Target, a glutaredoxin-like protein from Pleosporales: MFRATSRLLECQVTFFTRSTCGLCDTAKAVVQNVNKTRPLQYQEINVMEPGQEKWKEVYEFDTPVVHIDKASASETTTSSLKLMHRFKEEEVTKLMDEAERS

Starting antibody Fv: VH: QVQLQQSGPRLVRPSQTLSLTCAISGDSISSSTSEWSWIRQSPSRGLEWLGRTLLGAFWSNDYAVSVKSRITVNPDTSRNQFTLQLNSVTPEDTALYYCARFGFHSDSHGTAFDYWGQGTLVTVSS VL: QSALTQPASVSGSPGQSITISCTGTSSDIGRFDFVSWYQQHPDKAPKVLLYEVSKRPSGVSSRFSGSKSGNTASLTISGLQAEDQADYHCSSETTSFVDVFGGGTKLTVL

The predicted pose of the binder on its target:
């Protein structure tokens, strides 16, 4: 199998944060640790930044939130698989498995 | 109003298992914004967090290193309660035991132990 | 002993301000803005006063304020009142996903 094709099948993981978020550092470290052993496509959205009003409206008081989407997803939505607040590496990998099967 | 009501024996013999129950009203044990902990208090150690259970993608636990080999915290969703089991107790486990909720919202209740049970003084002696 | 260090006791007179310190490490207080303070009157469960270093829950007097510098968090009580006589506890989360408490401070109002 070509390695470029394999990497295009990595789950998309979107990490929602804000600048004053006590739990966000711990949650970000969890996702980073998963990425060390199971590659994922990481992106980060600070919900308080200009242009993120859609996400601020739903997540301002609930960060950290992580969305897990299959590699082929065109966008992340409020219907995406998600973990909120405090979660462990095993939960992230479980949802990555679930997203890959959908 | 969230309330936590504790129950369980107050006297336990050394080497036995300490078992306590915390019943929840006004919230669900399966709440995505809450974790459920046991904390004990003694004159020599002050407040000591023992462990928690929480529901994310699945039920999981975290335990203090000092008791990790002896502790179990179990949810009971059908009764909306959670339990503490502490095995192989010694007199050093004599303490006032609390259950507590840890809330996750950063707006009005904060990320803190915001609701506590009434406390159960457990004595471990022969 | 306690993971976080607090003075065993402090005292003050009505109307004065007092400060209670809570010292940890770079793996807890020094790493995270995740410090809480609890007030405990005799024979009562602790009650949250502050969370995330300096934020007050609804219903907590503005006489209670908090701060952090390096590995040390501080609770300040201004305009000291007789009913402030209680035990005060700090807590923090650690890098290992566990919570730790200070040893507690007995505040006496003279």
């Amino acid at each position: 199998m070509f390695r470029a094709t394999s990497r295009l099948l990595e789950c998309q993981v979107t990490f929602f944060t804000r600048s004053t978020c006590g739990l966000c550092d711990t949650a970000k470290a969890v996702v980073q640790n998963v990425n060390k052993t199971r590659p994922l496509q990481y992106q980060e959205i600070n919900v308080m930044e200009p242009g993120q009003e859609k996400w601020k409206e739903v997540y301002e008081f609930d960060t950290p939130v992580v969305h897990i989407d299959k590699a082929s997803a065109s966008e992340t939505t409020t219907s995406s698989l998600k973990l909120m607040h405090r979660f462990k590496e095993e939960e992230v990998t479980k949802l990555m498995d679930e997203a890959e099967r959908s | 109003q969230v309330q936590l009501q504790q129950s369980g024996p107050r006297l336990v013999r050394p080497s036995q298992t300490l078992s306590l129950t915390c019943a929840i009203s006004g919230d669900s044990i399966s709440s995505s914004t809450s974790e459920w902990s046991w904390i004990r208090q003694s004159p020599s150690r002050g407040l000591e967090w023992l462990g928690r259970t929480l529901l994310g993608a699945f039920w999981s636990n975290d335990y203090a290193v000092s008791v990790k080999s002896r502790i179990t915290v179990n949810p009971d969703t059908s009764r909306n309660q959670f339990t503490l089991q502490l095995n192989s107790v010694t007199p050093e486990d004599t303490a006032l035991y609390y259950c507590a909720r840890f809330g996750f919202h950063s707006d009005s209740h904060g990320t803190a132990f915001d609701y506590w049970g009434q406390g159960t003084l457990v004595t471990v002696s022969s | 002993q306690s993971a976080l260090t607090q003075p065993a006791s402090v005292s003050g007179s009505p109307g004065q301000s007092i400060t209670i310190s809570c010292t940890g490490t770079s793996s807890d207080i020094g790493r995270f803005d995740f410090v809480s303070w609890y007030q405990q009157h005799p024979d009562k469960a602790p009650k949250v006063l502050l969370y995330e270093v300096s934020k007050r829950p609804s219903g907590v007097s503005s006489r209670f304020s908090g701060s952090k510098s390096g590995n040390t968090a501080s609770l300040t009580i201004s305009g000291l009142q007789a009913e402030d006589q209680a035990d005060y506890h700090c807590s923090s989360e650690t890098t290992s996903f566990v919570d730790v408490f200070g040893g507690g401070t007995k505040l006496t109002v003279l």

The site spans a helical patch around target L23 and T26, a loop at F61, and a stretch from K82 through R86 into the helix carrying E91. Binder residues are marked heavy or light, unmarked residues are the target's, and each chain is numbered sequentially. Every structure and binding outcome here is computed, and none comes from experiment. Each round alters the incumbent, the best design so far.

## Round 1

Problem: How does heavy F58L + light E93I, in CDR-H2 and CDR-L3, compare with the start?

Solution: It is expected to reduce affinity sharply. Heavy F58 lies against E90, E91 and K94, and light E93 forms a salt bridge with R86. Losing the ring or the charge could matter, but the variant cannot be placed reliably.

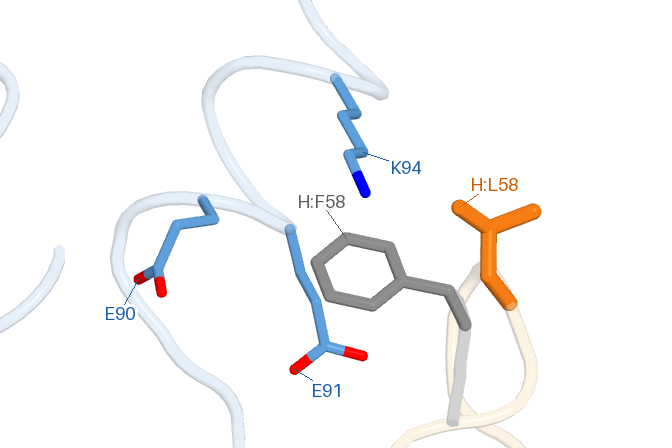
Heavy F58L is shown near E90, E91 and K94, with the old side chain gray, the new orange and target residues blue. Throughout, dashed lines are the polar contacts of just the one model drawn; the description keeps to bonds found in a majority of the models.

## Round 2

Problem: What follows from heavy A57G + heavy H109S, in CDR-H2 and CDR-H3?

Solution: A large drop in affinity is expected. Heavy A57 touches E91 and hydrogen-bonds to it through the backbone, while heavy H109 has no stable contact. Glycine may loosen the loop, though no dependable pose confirms this.

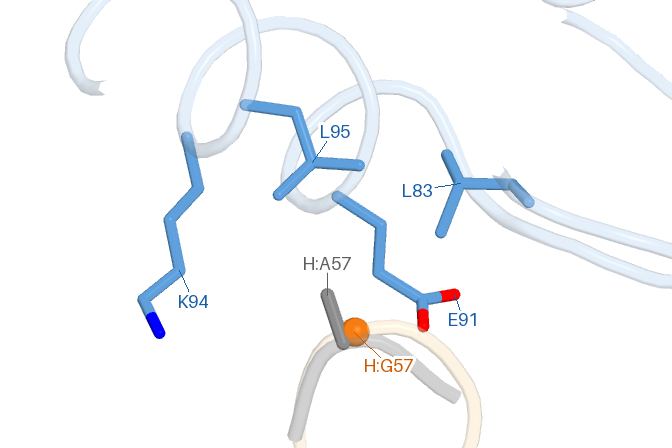
Heavy A57G is overlaid on the earlier pose, near L83, E91, K94 and L95.

## Round 3

Problem: Does CDR-H2 accept heavy G56K?

Solution: The swap is expected to reduce affinity. Heavy G56 only grazes E91. Lysine might crowd the site or strain the loop, but its placement is uncertain.

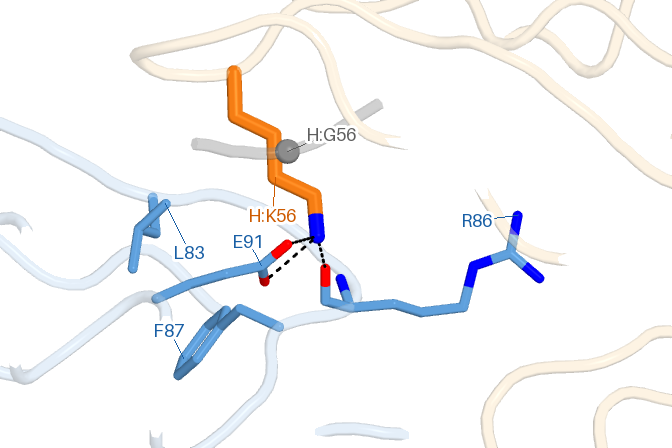
Heavy G56K appears with L83, R86, F87 and E91.

## Round 4

Problem: What does heavy L54Y do in the same loop?

Solution: It is expected to enhance affinity greatly and becomes the incumbent. Leucine hardly reaches R86, whereas tyrosine rests against it, plausibly because an aromatic face suits arginine's flat, charged end. Light F32 and light D33 gain contacts with D25, though the latter brings like charges together.

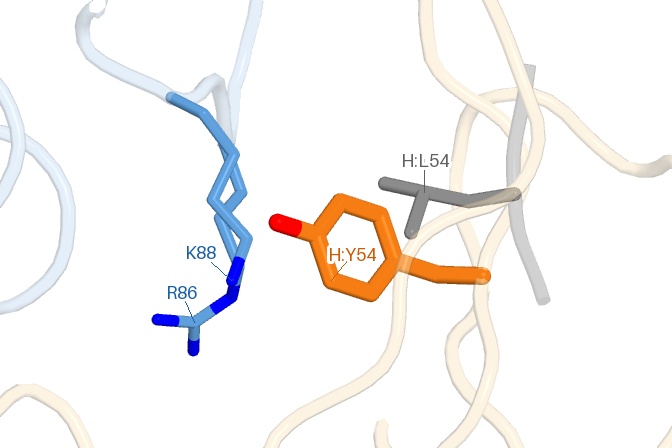
Heavy L54Y is drawn beside R86 and K88.

## Round 5

Problem: How does heavy D107T + light F34V, in CDR-H3 and CDR-L1, fare?

Solution: Expected affinity falls steeply. Light F34 covers G22, L23 and T26, and the smaller valine gives up T26. Heavy T107 gains F61, but heavy Y54 leaves R86. Lost packing is a likely cause, although neither swap is tested alone.

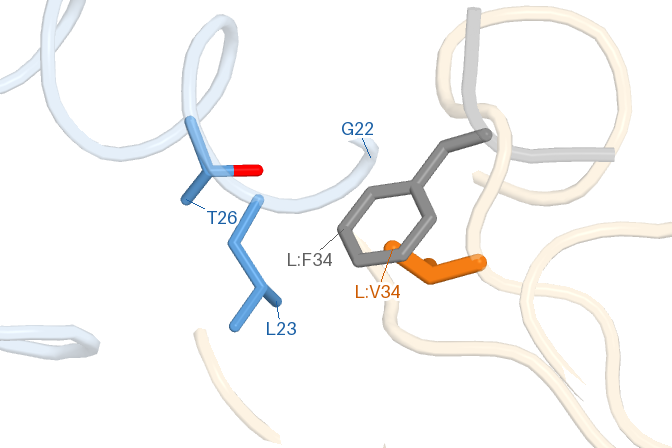
Light F34V is shown with G22, L23 and T26.

## Round 6

Problem: What is the effect of heavy G56N?

Solution: This swap is expected to reduce affinity greatly. Unlike glycine, asparagine meets L83 and hydrogen-bonds to the backbone of M84 and R86. However, heavy E35 and heavy Y54 stop packing against R86, and heavy A57 loses its bond to E91. Here those losses seem to outweigh the gains.

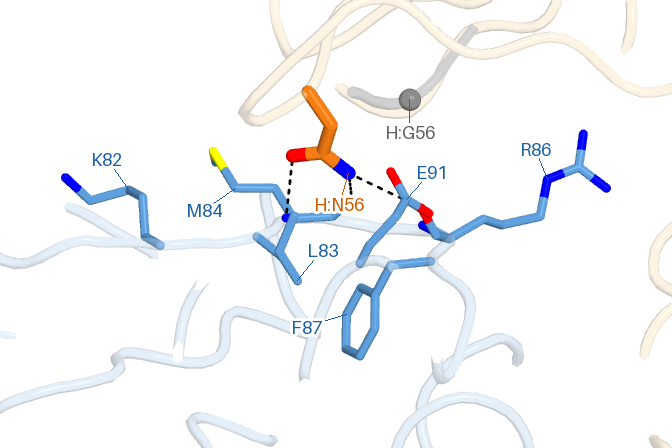
Heavy G56N appears among L83, M84, R86 and E91.

## Round 7

Problem: Does heavy R52D + light F97Y, in CDR-H2 and CDR-L3, help or hurt?

Solution: The pair is expected to reduce affinity severely. Heavy R52 packs against R86 despite their like charges, and light F97 covers T26, A29 and V30. Aspartate may sacrifice that packing, and a hydroxyl may suit the largely nonpolar patch poorly. Without a trustworthy pose, both ideas remain tentative.

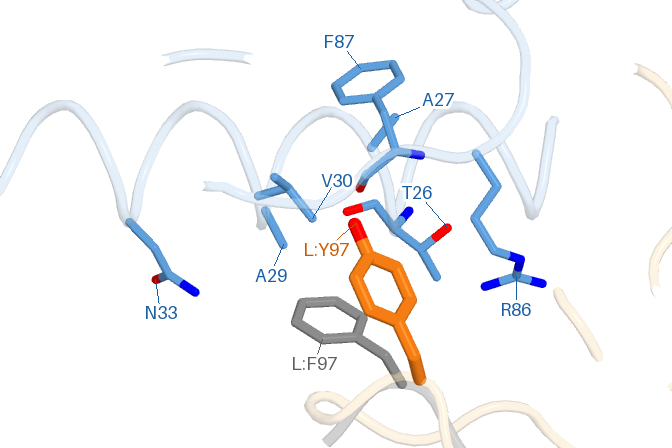
Light F97Y is overlaid on the earlier pose, near T26, A29, V30 and R86.

## Round 8

Problem: What comes of heavy D107S + light F97L?

Solution: Reduced affinity is expected. Light L97 keeps T26 but loses A29 and V30, while heavy S107 merely brushes F61 where aspartate had no lasting partner. Leucine probably covers the helix less well than the ring.

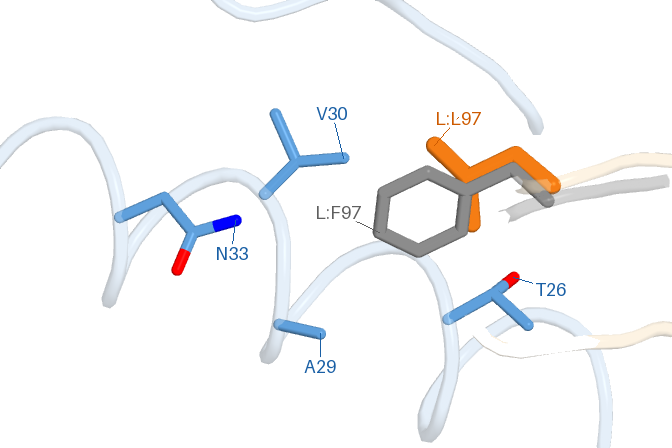
Light F97L is drawn with T26, A29, V30 and N33.

## Round 9

Problem: How does light E93Y compare with the incumbent?

Solution: It is expected to reduce affinity. Tyrosine keeps the T26 contact but trades the R86 salt bridge for packing. Heavy E35, heavy R52 and heavy Y54 also stop packing against R86, and the new contacts apparently fail to compensate.

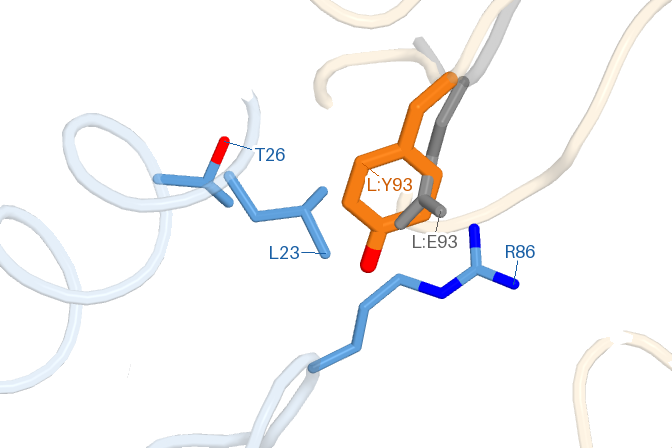
Light E93Y is shown near L23, T26 and R86, with the old binder overlaid on the new pose.

## Round 10

Problem: What does removing a charge through heavy D107N do?

Solution: Expected affinity is essentially unchanged, and the incumbent stays. Asparagine reaches F61, which aspartate does not hold, but that contact brings no evident benefit.

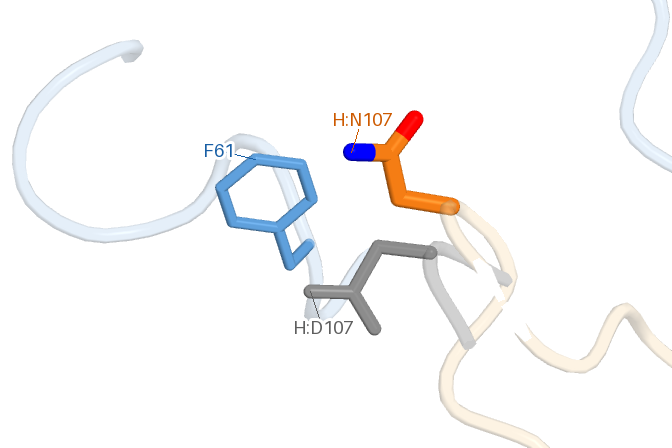
Heavy D107N appears beside F61.

## Round 11

Problem: What about light E52H + light E93Q, in CDR-L2 and CDR-L3?

Solution: These swaps are expected to reduce affinity sharply. Light E52 contacts T20 and C21 and hydrogen-bonds to the G22 backbone, while light E93 pairs with R86. The pose shifts, leaving histidine skimming F61 and glutamine skimming L23. One or both glutamates probably help position the light chain.

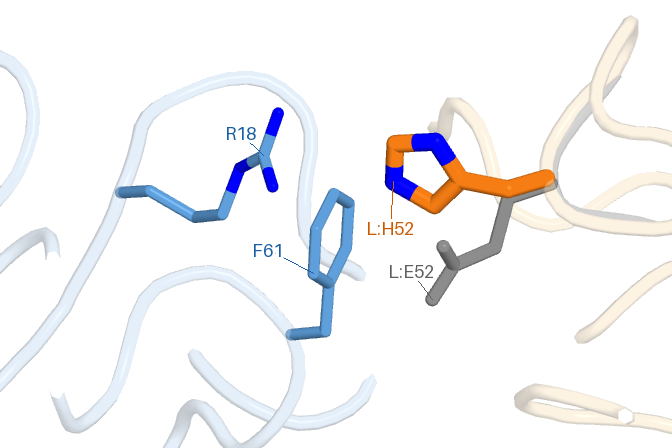
Light E52H is shown near R18 and F61, with the old binder overlaid on the new pose.

## Round 12

Problem: How does heavy G56N + heavy D107R + light E93Y fare?

Solution: The combination is expected to enhance affinity and becomes the incumbent. Heavy N56 again bonds to the backbone of M84 and R86, heavy R107 meets F61, and light Y93 lies against T26 and R86. Heavy Y54 moves from R86 to a hydrogen bond with E91. Two of these swaps were unfavorable alone, so their value seems to depend on context. Heavy D107R is never isolated and cannot take sole credit.

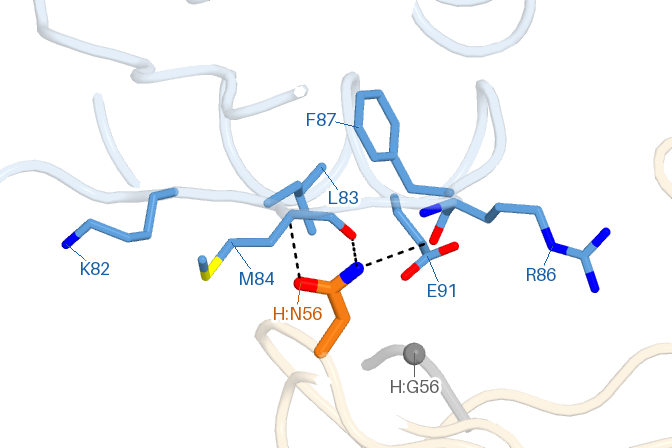
Heavy G56N is drawn with L83, M84, R86 and E91.

## Round 13

Problem: What follows from heavy S32W + heavy Y54R, in CDR-H1 and CDR-H2?

Solution: Enhanced affinity is expected, and both swaps join the incumbent. Heavy W32 keeps serine's backbone bond to H85 and spreads its ring over K82 and M84. Heavy R54 replaces tyrosine's hydrogen bond to E91 with a salt bridge and bonds to the R86 backbone. Added burial, charge pairing or both may explain the gain.

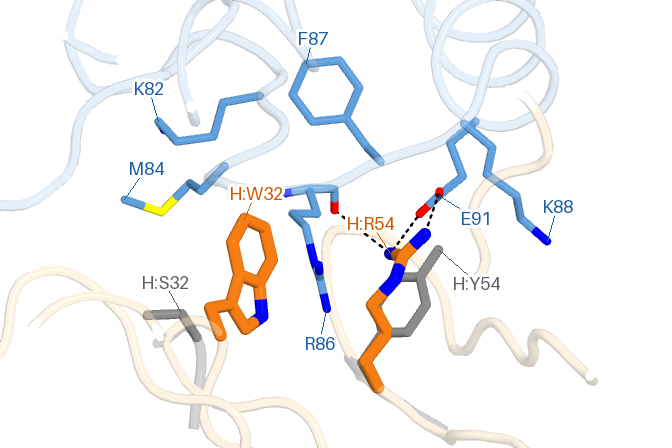
Heavy S32W + heavy Y54R is shown with K82, M84, R86 and E91.

## Round 14

Problem: Does heavy N56W + light F34D help or hurt?

Solution: It is expected to reduce affinity greatly. Tryptophan touches L83, M84 and E91 but forfeits asparagine's bonds to the target backbone. Light D34 loses T26 and puts a charge beside nonpolar L23. Either change could be costly.

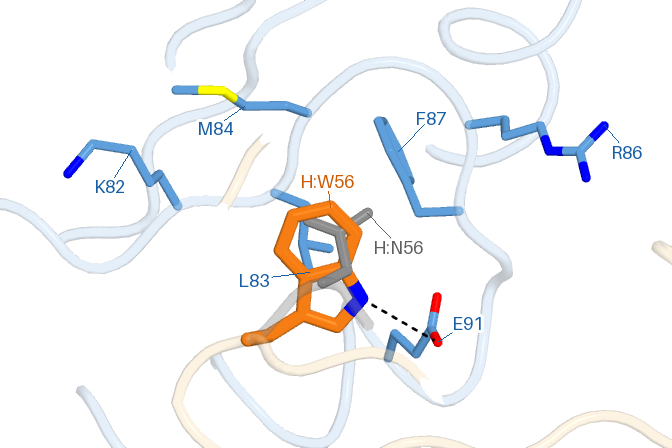
Heavy N56W appears among L83, M84, R86 and E91.

## Round 15

Problem: What does light F32Y do in CDR-L1?

Solution: Little change in affinity is expected, so the incumbent stands. The ring loses D25 but still rests on T26 and A29, which may be the contacts that matter.

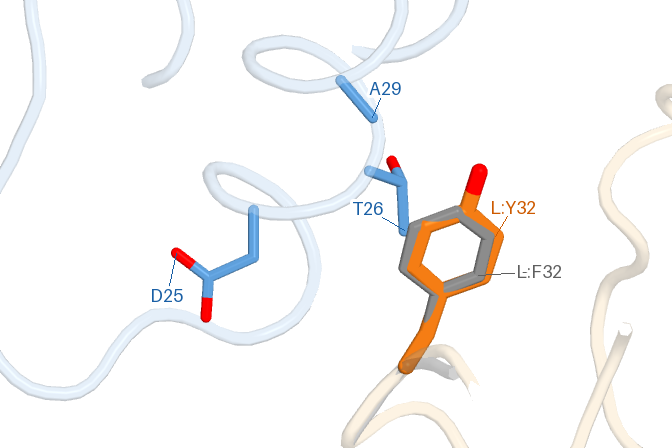
Light F32Y is drawn beside D25, T26 and A29.

## Round 16

Problem: How does heavy A57R + heavy F104H + light F32L compare?

Solution: Together they are expected to reduce affinity severely. Heavy R57 keeps L95 and adds a salt bridge to E98. However, heavy H104 in CDR-H3 loses L23, and light L32 retains only a glancing contact with T26. The lost aromatic packing plausibly outweighs the new charge pair.

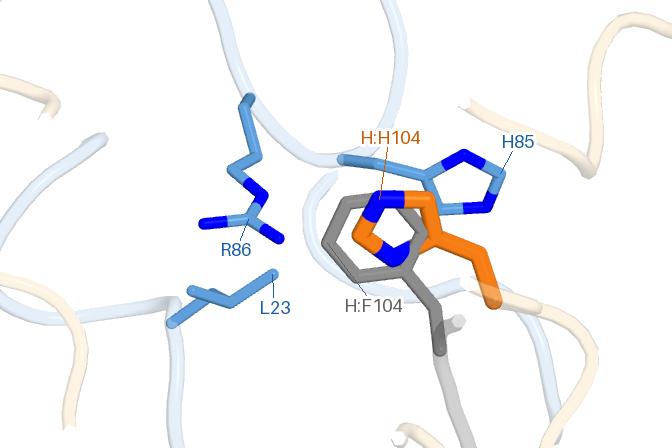
Heavy F104H is shown with L23, H85 and R86.

## Round 17

Problem: What is the effect of heavy N61S in CDR-H2?

Solution: Affinity is expected to stay about level, and the swap is not kept. Both residues bond to K88 through their own backbone, which probably makes the side chain less important.

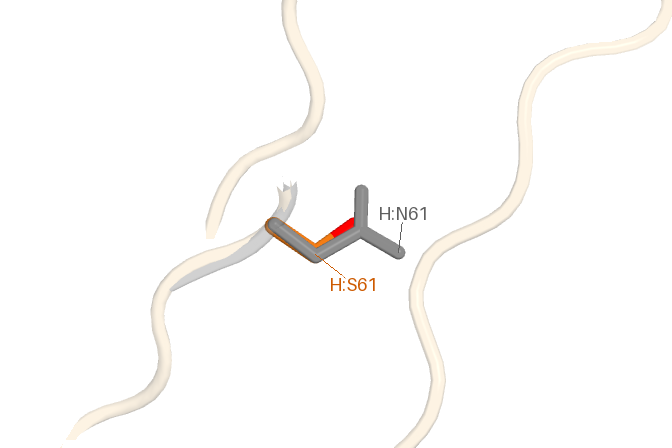
Heavy N61S appears with no target residue near enough to draw.

## The final design

The best design comes from round 13 and carries heavy S32W + heavy L54R + heavy G56N + heavy D107R + light E93Y. Its expected affinity is far above the start's.

Final sequence: VH: QVQLQQSGPRLVRPSQTLSLTCAISGDSISSWTSEWSWIRQSPSRGLEWLGRTRLNAFWSNDYAVSVKSRITVNPDTSRNQFTLQLNSVTPEDTALYYCARFGFHSRSHGTAFDYWGQGTLVTVSS VL: QSALTQPASVSGSPGQSITISCTGTSSDIGRFDFVSWYQQHPDKAPKVLLYEVSKRPSGVSSRFSGSKSGNTASLTISGLQAEDQADYHCSSYTTSFVDVFGGGTKLTVL

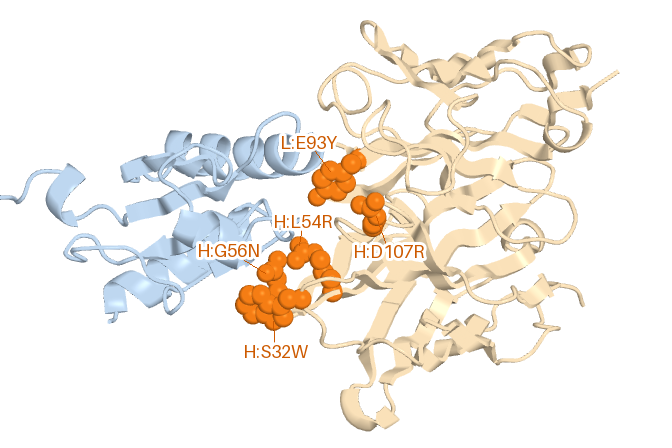
The final complex shows the target in pale blue, the binder in pale orange and side chains changed from the start as orange spheres.

The predictions favor surrounding R86 with acids (heavy E35, light D99) and rings (heavy F102, heavy F104, light Y93). Nearby, they favor heavy W32 over K82 and M84, together with heavy R54 opposite E91. Heavy N56 supplies an amide for the target backbone, but it and light Y93 improve the design only when introduced jointly with heavy R107.

The target's helices appear to prefer aromatic cover from heavy F58, light F32, light F34 and light F97, with light E52 bonding to the backbone near G22. Variants that shrink these rings fare poorly, though each also carries other swaps. The predictions likewise discourage a charge against L23 and new polar contacts gained at the expense of existing packing.